# Fitting a helical minibinder to the loops of a cupin protein

The surface covered by this binder consists mostly of loops, where acidic side chains lie among glycines, alanines and a proline. It belongs to a cupin domain-containing protein from unclassified Halobacteriales, and the 85-residue minibinder meets it with two helices.

Target sequence: MSEQASTPQIRRVEDIEYESVGAADGMEKGVLVGEEHGAPNLAIRRFTLAPGGSVPRHTNEIEHEQYVLEGEYVVGIDDTEYTVSAGDTLHIPAGVVHWYRNEGDEQGAFLCAVPTGDDEIKLVE

Starting binder: QNKPYAGLSPEYAAQLKQEKREFNQMARRMTQEMYQKLKALKGSGDEEGAREQYEKMKRELRKMSDYANENWSPEALAAKAAAAQ

A model of the two together, with the target as the first chain:
């Protein structure tokens, strides 16, 4: 266990490592702060969705709360597609099918708050 | 369940995670470069160039996703774990 797990954390923007989300085209995820940084209960993640990017239909076992940071893109939830933009907030209930498409020419981005622990993505296609 | 590496030795799992981090860093740089080029083309009024760049971005994003899935999807990691036994 690192000494940092017991120490308050300031996570600098330039130190956030982003990784491609394998189930998606053009989505990157950065864990801003989470379990590996000593936060035992909650993680805050920032996701980006490149122009032309998409996430296929899937479900999660837990609910997701999201705040749109930038861009304008489509979010599908259940049987309905919504256009969301910066400043919008989303609640995606546990087990509900959802997907994303960025048909615009600007990057989309959102924060996502979740409990720490296992969260399995289940593709529905 | 976030246990895609559970069937692998700690050393092998660490290697695969390091390779994934390196791929992600490269993919991020490439995506950012393509996005900046798209913005520059739109900013200059080159609408045809912007459309071509957008289609190129979609192709390159798919290639990156395919490569990542081939190497680090739960299915790919499970296959590596089975082969290591």
């Amino acid at each position: 266990m690192s000494e940092q797990a017991s120490t308050p954390q300031i996570r600098r923007v330039e130190d956030i490592e982003y990784e491609s989300v394998g189930a998606a085209d053009g989505m990157e995820k950065g864990v801003l702060v989470g379990e590996e940084h000593g936060a035992p209960n909650l993680a805050i993640r920032r996701f980006t969705l490149a122009p032309g990017g998409s996430v296929p239909r899937h479900t999660n076992e837990i609910e997701h709360e999201q705040y749109v940071l930038e861009g304008e893109y489509v979010v599908g939830i259940d049987d309905t597609e919504y256009t969301v933009s910066a400043g919008d907030t989303l609640h995606i209930p546990a087990g509900v099918v959802h997907w994303y498409r960025n048909e615009g020419d600007e990057q989309g981005a959102f924060l996502c708050a979740v409990p720490t622990g296992d969260d399995e993505i289940k593709l529905v296609e | 369940q976030n246990k895609p590496y559970a069937g692998l030795s700690p050393e092998y799992a660490a290697q695969l995670k390091q390779e994934k981090r390196e791929f992600n860093q490269m993919a991020r740089r490439m995506t950012q470069e393509m996005y900046q080029k798209l913005k520059a083309l739109k900013g200059s009024g080159d609408e045809e160039g912007a459309r071509e760049q957008y289609e190129k971005m979609k192709r390159e994003l798919r290639k990156m996703s395919d490569y990542a899935n081939e190497n680090w999807s739960p299915e790919a990691l499970a296959a590596k774990a089975a082969a290591a036994q």

All structures and outcomes here are computed rather than measured, with each effect judged by comparing predicted interfaces. Each candidate makes one replacement in the incumbent, the best design so far.

## The second helix and the acidic loops

Binder S65 lies against target D25, hydrogen bonding to it and to the backbone of A24. What does S65N do?

Predicted affinity decreases, and serine stays. The candidate cannot be placed reliably on the target, so its contacts are unknown, but asparagine may be too large this close to the loop.

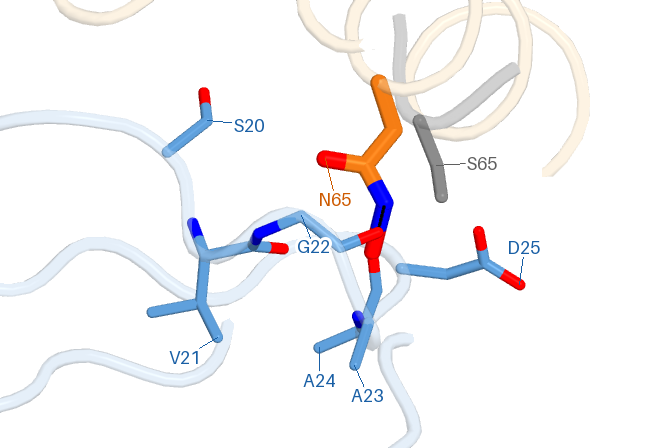
S65N beside target residues S20 to D25, with the old side chain gray, the new one orange and the target blue. These views use one predicted model apiece and draw its polar contacts as dashes; the text follows the consensus of the predictions, so the two can differ.

Binder Y54 rests on target P51 and G52 and hydrogen bonds to the backbones of G52, N102 and E103. How does Y54K fare?

It ranks far higher and becomes the incumbent. Lysine keeps the bond to the E103 backbone and adds a salt bridge with target D105, although binder S65 loses its bond to target A24. A positive charge probably suits this acidic loop well enough to outweigh the lost ring contacts.

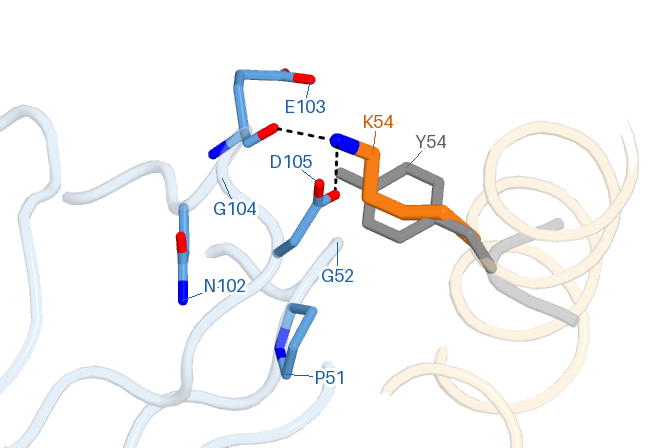
Y54K with target P51, G52 and N102 to D105.

Over on the first helix, binder R21 forms a salt bridge with target E17. What follows from R21A?

The ranking is essentially unchanged, and the incumbent keeps arginine. Alanine makes no lasting contact, and binder N24 also loses its contacts with target E19 and S20. The E17 bridge appears dispensable.

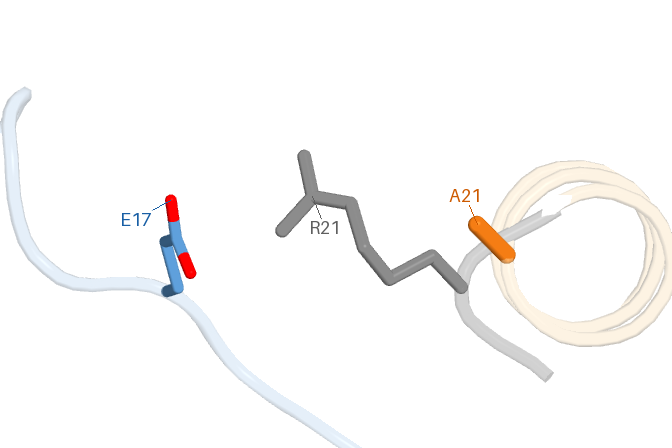
R21A with target E17.

Binder L61 sits against target D25 and G26. How does the interface respond to L61Y?

The modelled interface improves greatly, and Y61 is carried forward. Tyrosine retains both contacts, extends across target A50, P51, G52 and G53, and hydrogen bonds to the P51 backbone. These small residues likely leave a shallow surface that a broad ring with a polar tip can cover.

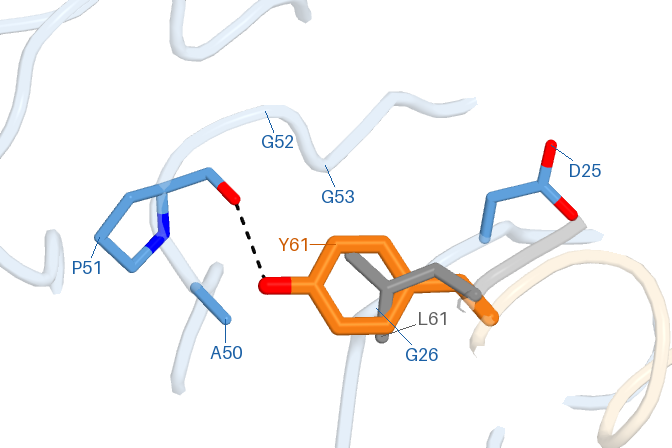
L61Y with target D25, G26 and A50 to G53.

## Along target residues 18 to 28

Binder R28 contacts target Y18 and forms a salt bridge with E28, but also lies near the target's positive R46. What is the effect of reversing its charge with R28E?

Predicted affinity decreases sharply, so arginine remains. Glutamate only grazes Y18 and E28. Losing the bridge and facing one acid with another probably costs more than any relief near R46.

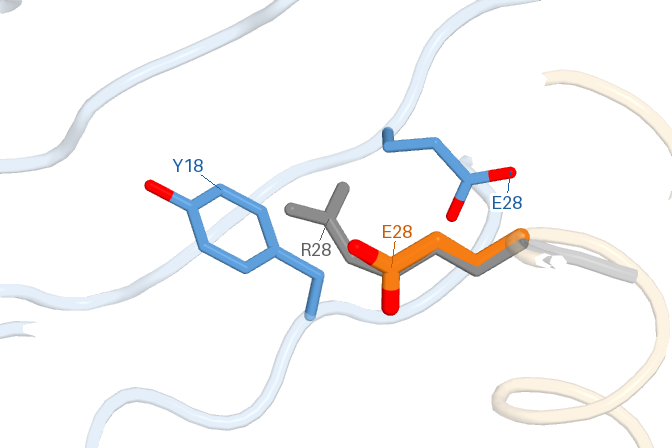
R28E with target Y18 and E28.

Binder N24 touches target E19 and hydrogen bonds to the S20 backbone. Where does N24I rank?

It ranks far lower and is dropped. No dependable binding arrangement emerges. One plausible cause is that isoleucine's side chain cannot hydrogen bond to the target backbone.

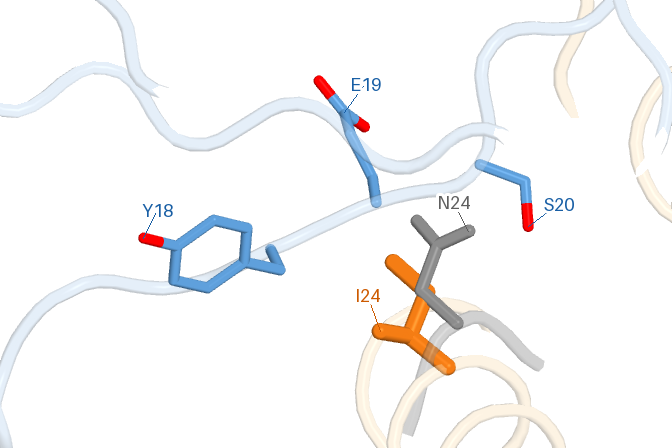
N24I with target Y18, E19 and S20.

What about N24L, starting from the same contacts with target E19 and S20?

This replacement is computed to be strongly unfavorable too, and N24 stays. Leucine touches S20 and bonds to it through its own backbone. New contacts appear elsewhere, but binder K20 loses target E19 and binder Y35 loses target E106. Together, the two candidates suggest that a hydrophobic side chain fits this polar spot poorly.

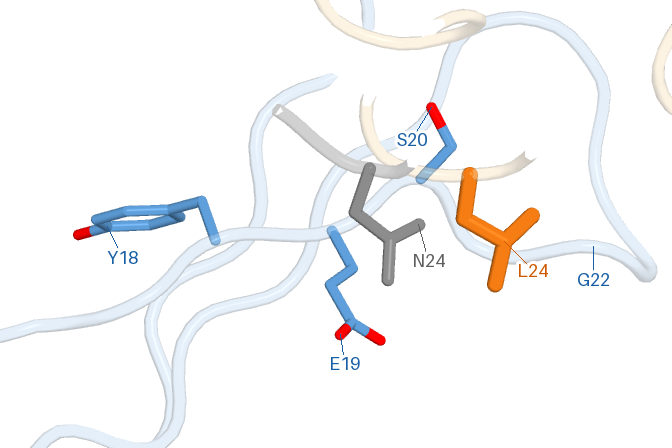
N24L with target Y18, E19, S20 and G22.

Binder N69 meets target G22 and hydrogen bonds to its backbone. What happens with N69L?

Predicted affinity holds about level, and the replacement is not adopted. Leucine still touches G22, while binder S65 trades its bond to target D25 for one to the G22 backbone. That exchange may offset the lost amide.

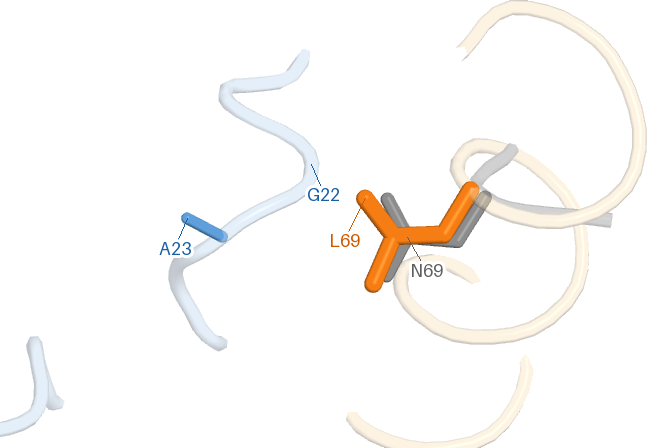
N69L with target G22 and A23.

## Around target P51 and the neighboring loops

Binder Y35 lies across target P51, E106 and Q107, with hydrogen bonds to E106 and the Q107 backbone. How does Y35K compare?

The modelled interface deteriorates, and tyrosine is retained. Lysine touches P51 and bonds to Q107 but forms no salt bridge with E106. The ring's wider coverage seems to matter, and a nearby acid does not guarantee lysine a partner.

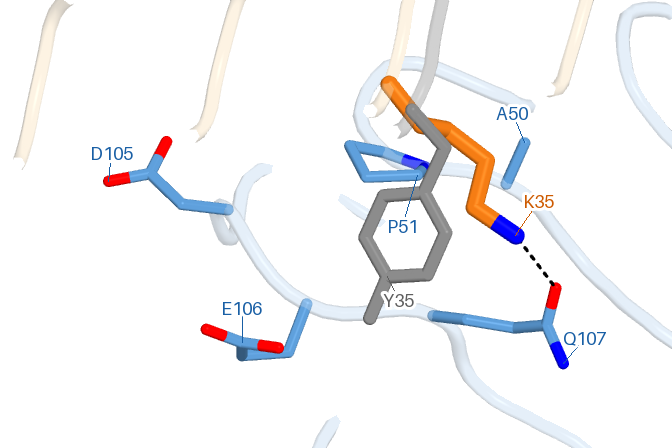
Y35K with target A50, P51 and D105 to Q107.

In the incumbent, binder S65 hydrogen bonds to target D25 and the A24 backbone. What comes of S65F?

The candidate ranks far lower and is set aside, with no trustworthy placement on the target. Since both asparagine and phenylalanine fall short, this position probably needs a small side chain, ideally one that can hydrogen bond.

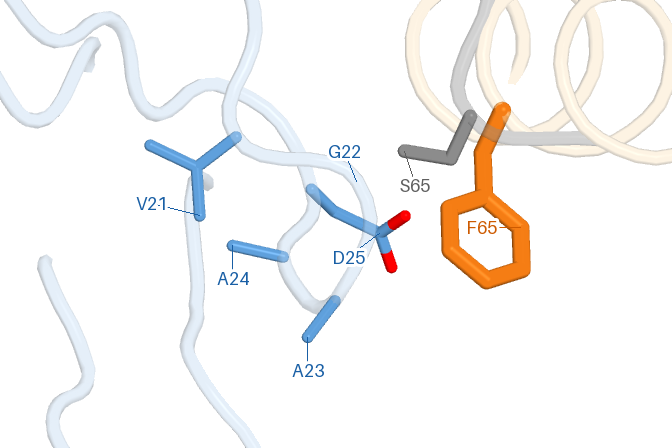
S65F with target V21 to D25.

Binder Y61 spans target D25, G26 and A50 to G53, and bonds to the P51 backbone. What does Y61K do to predicted affinity?

Predicted affinity decreases steeply, and Y61 stays. The binder's position is too uncertain to assign contacts. With both leucine and lysine well behind tyrosine, the site appears to reward the ring, its hydroxyl or both.

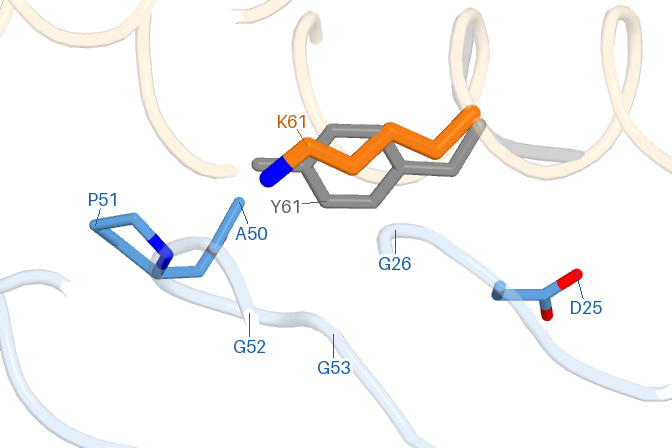
Y61K laid onto the earlier design's pose, with target D25, G26 and A50 to G53.

Binder L38 leans on target P51 and D105. How does L38F turn out?

It ranks about the same, so leucine remains. Phenylalanine touches the same residues, while binder K39 gains a salt bridge with target E106 and binder K54 loses contact with P51. There seems to be room for a ring, but no net benefit.

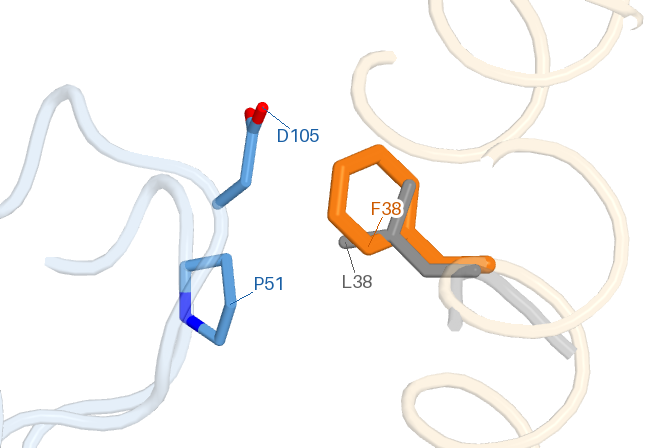
L38F with target P51 and D105.

## Across the binder's helices and N-terminal loop

Binder A68 has no consistent contact with the target. What does A68N change?

The replacement is computed to be favorable, and this candidate becomes the incumbent. Asparagine hydrogen bonds to the backbone of target S20. The longer, polar side chain likely helps by reaching a partner that alanine cannot, without displacing other contacts.

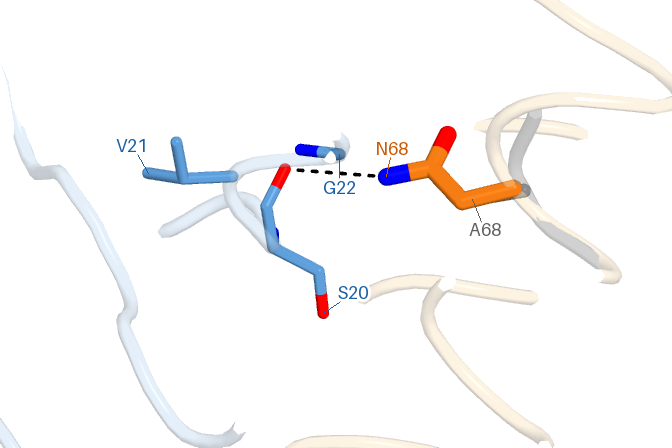
A68N with target S20, V21 and G22.

Binder K58 rests against target G52. Where does K58H place?

It ranks lower, and lysine is kept. Histidine only brushes target D25 and G52, and binder K54 also loses G52, although binder R62 gains contact with D25. The shorter, stiffer side chain may follow this surface less well.

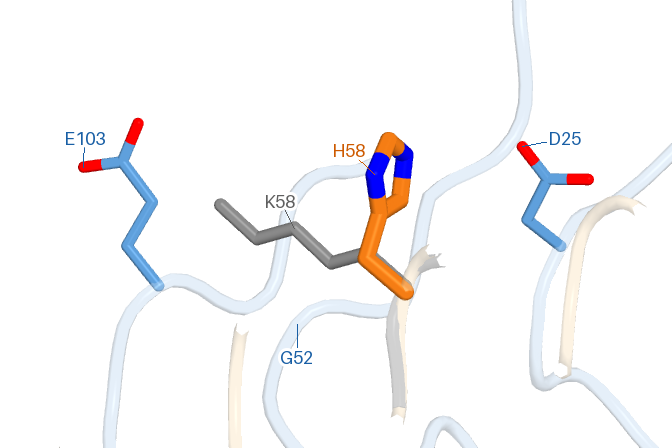
K58H with target D25, G52 and E103.

Binder Q1, in the N-terminal loop, makes no sustained target contact. What is the result of Q1K?

The modelled interface is about as good as before, and Q1 stays. Lysine finds no steady partner either, which probably explains why the added charge has so little effect.

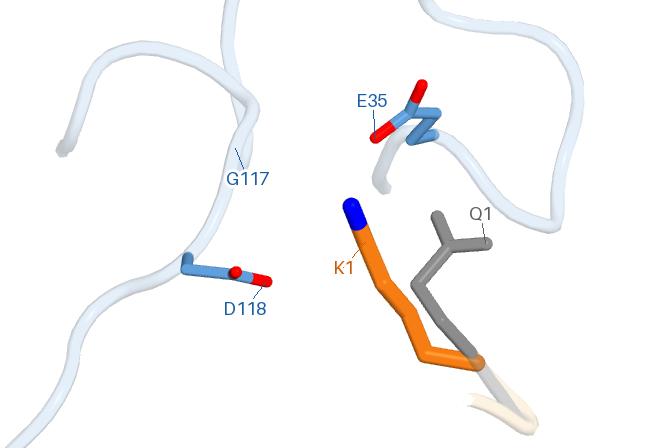
Q1K with target E35, G117 and D118.

Binder K20, in the first helix, forms a salt bridge with target E19. How does K20P fare?

Predicted affinity decreases, and the incumbent stands. Proline makes no stable contact, and binder N68 loses its bond to target S20, though binder R21 pairs with target E17. The lost bridge and proline's tendency to distort helices could both contribute, and this candidate cannot separate them.

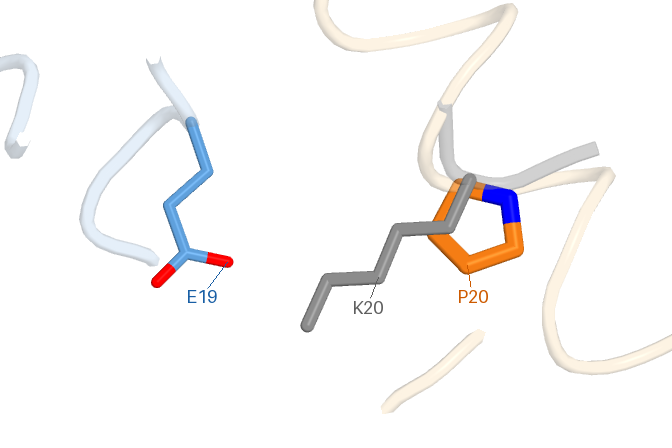
K20P with target E19.

Binder M57 nestles against target P51. What happens when M57L exchanges one hydrophobic side chain for another?

The modelled interface deteriorates markedly, so methionine stays. Leucine still touches P51, so that contact alone does not explain the result. Binder L38, K54 and Y61 lose contact with target D105, G52 and D25, respectively, suggesting that the branched side chain disturbs its neighbors' fit.

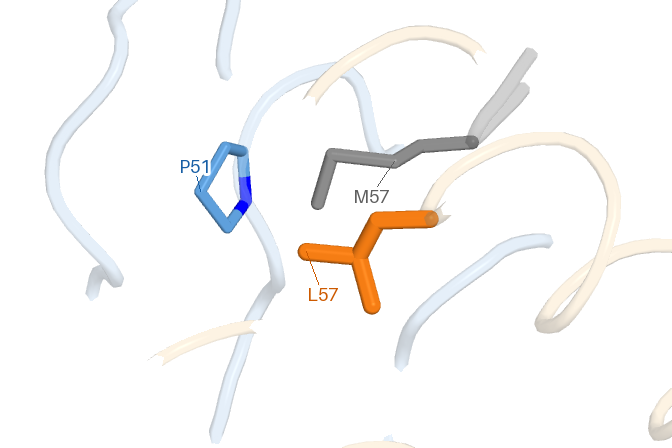
M57L with target P51.

## The whole interface

The best design carries Y54K, L61Y and A68N. It ranks far higher than the starting binder, and its interface is predicted with confidence.

Final binder: QNKPYAGLSPEYAAQLKQEKREFNQMARRMTQEMYQKLKALKGSGDEEGAREQKEKMKREYRKMSDYNNENWSPEALAAKAAAAQ

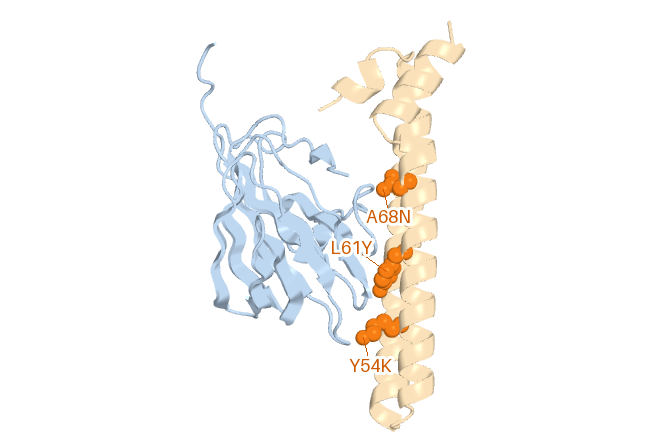
The final complex, with the target pale blue, the binder pale orange and the side chains changed by Y54K, L61Y and A68N as orange spheres.

The predictions favor close coverage of target P51 and its small neighbors, using tyrosine at binder positions 61 and 35, flexible methionine at 57, and either leucine or phenylalanine at 38. Around this patch they favor positive side chains that reach the target's acids: binder K54 for D105, R28 for E28 and, less clearly, K20 for E19. Lysine is also preferred to histidine at 58. Binder K42 and R62 form further salt bridges, but their contributions are untested.

Along the target loop from S20 to D25, the predictions favor compact polar residues that bond to its backbone, namely binder N24, S65 and N68, while position 69 also tolerates leucine. They argue against extra bulk at binder position 65, branched hydrophobic residues at 24, an acid at 28, lysine at 35 or 61, leucine at 57 and proline at 20.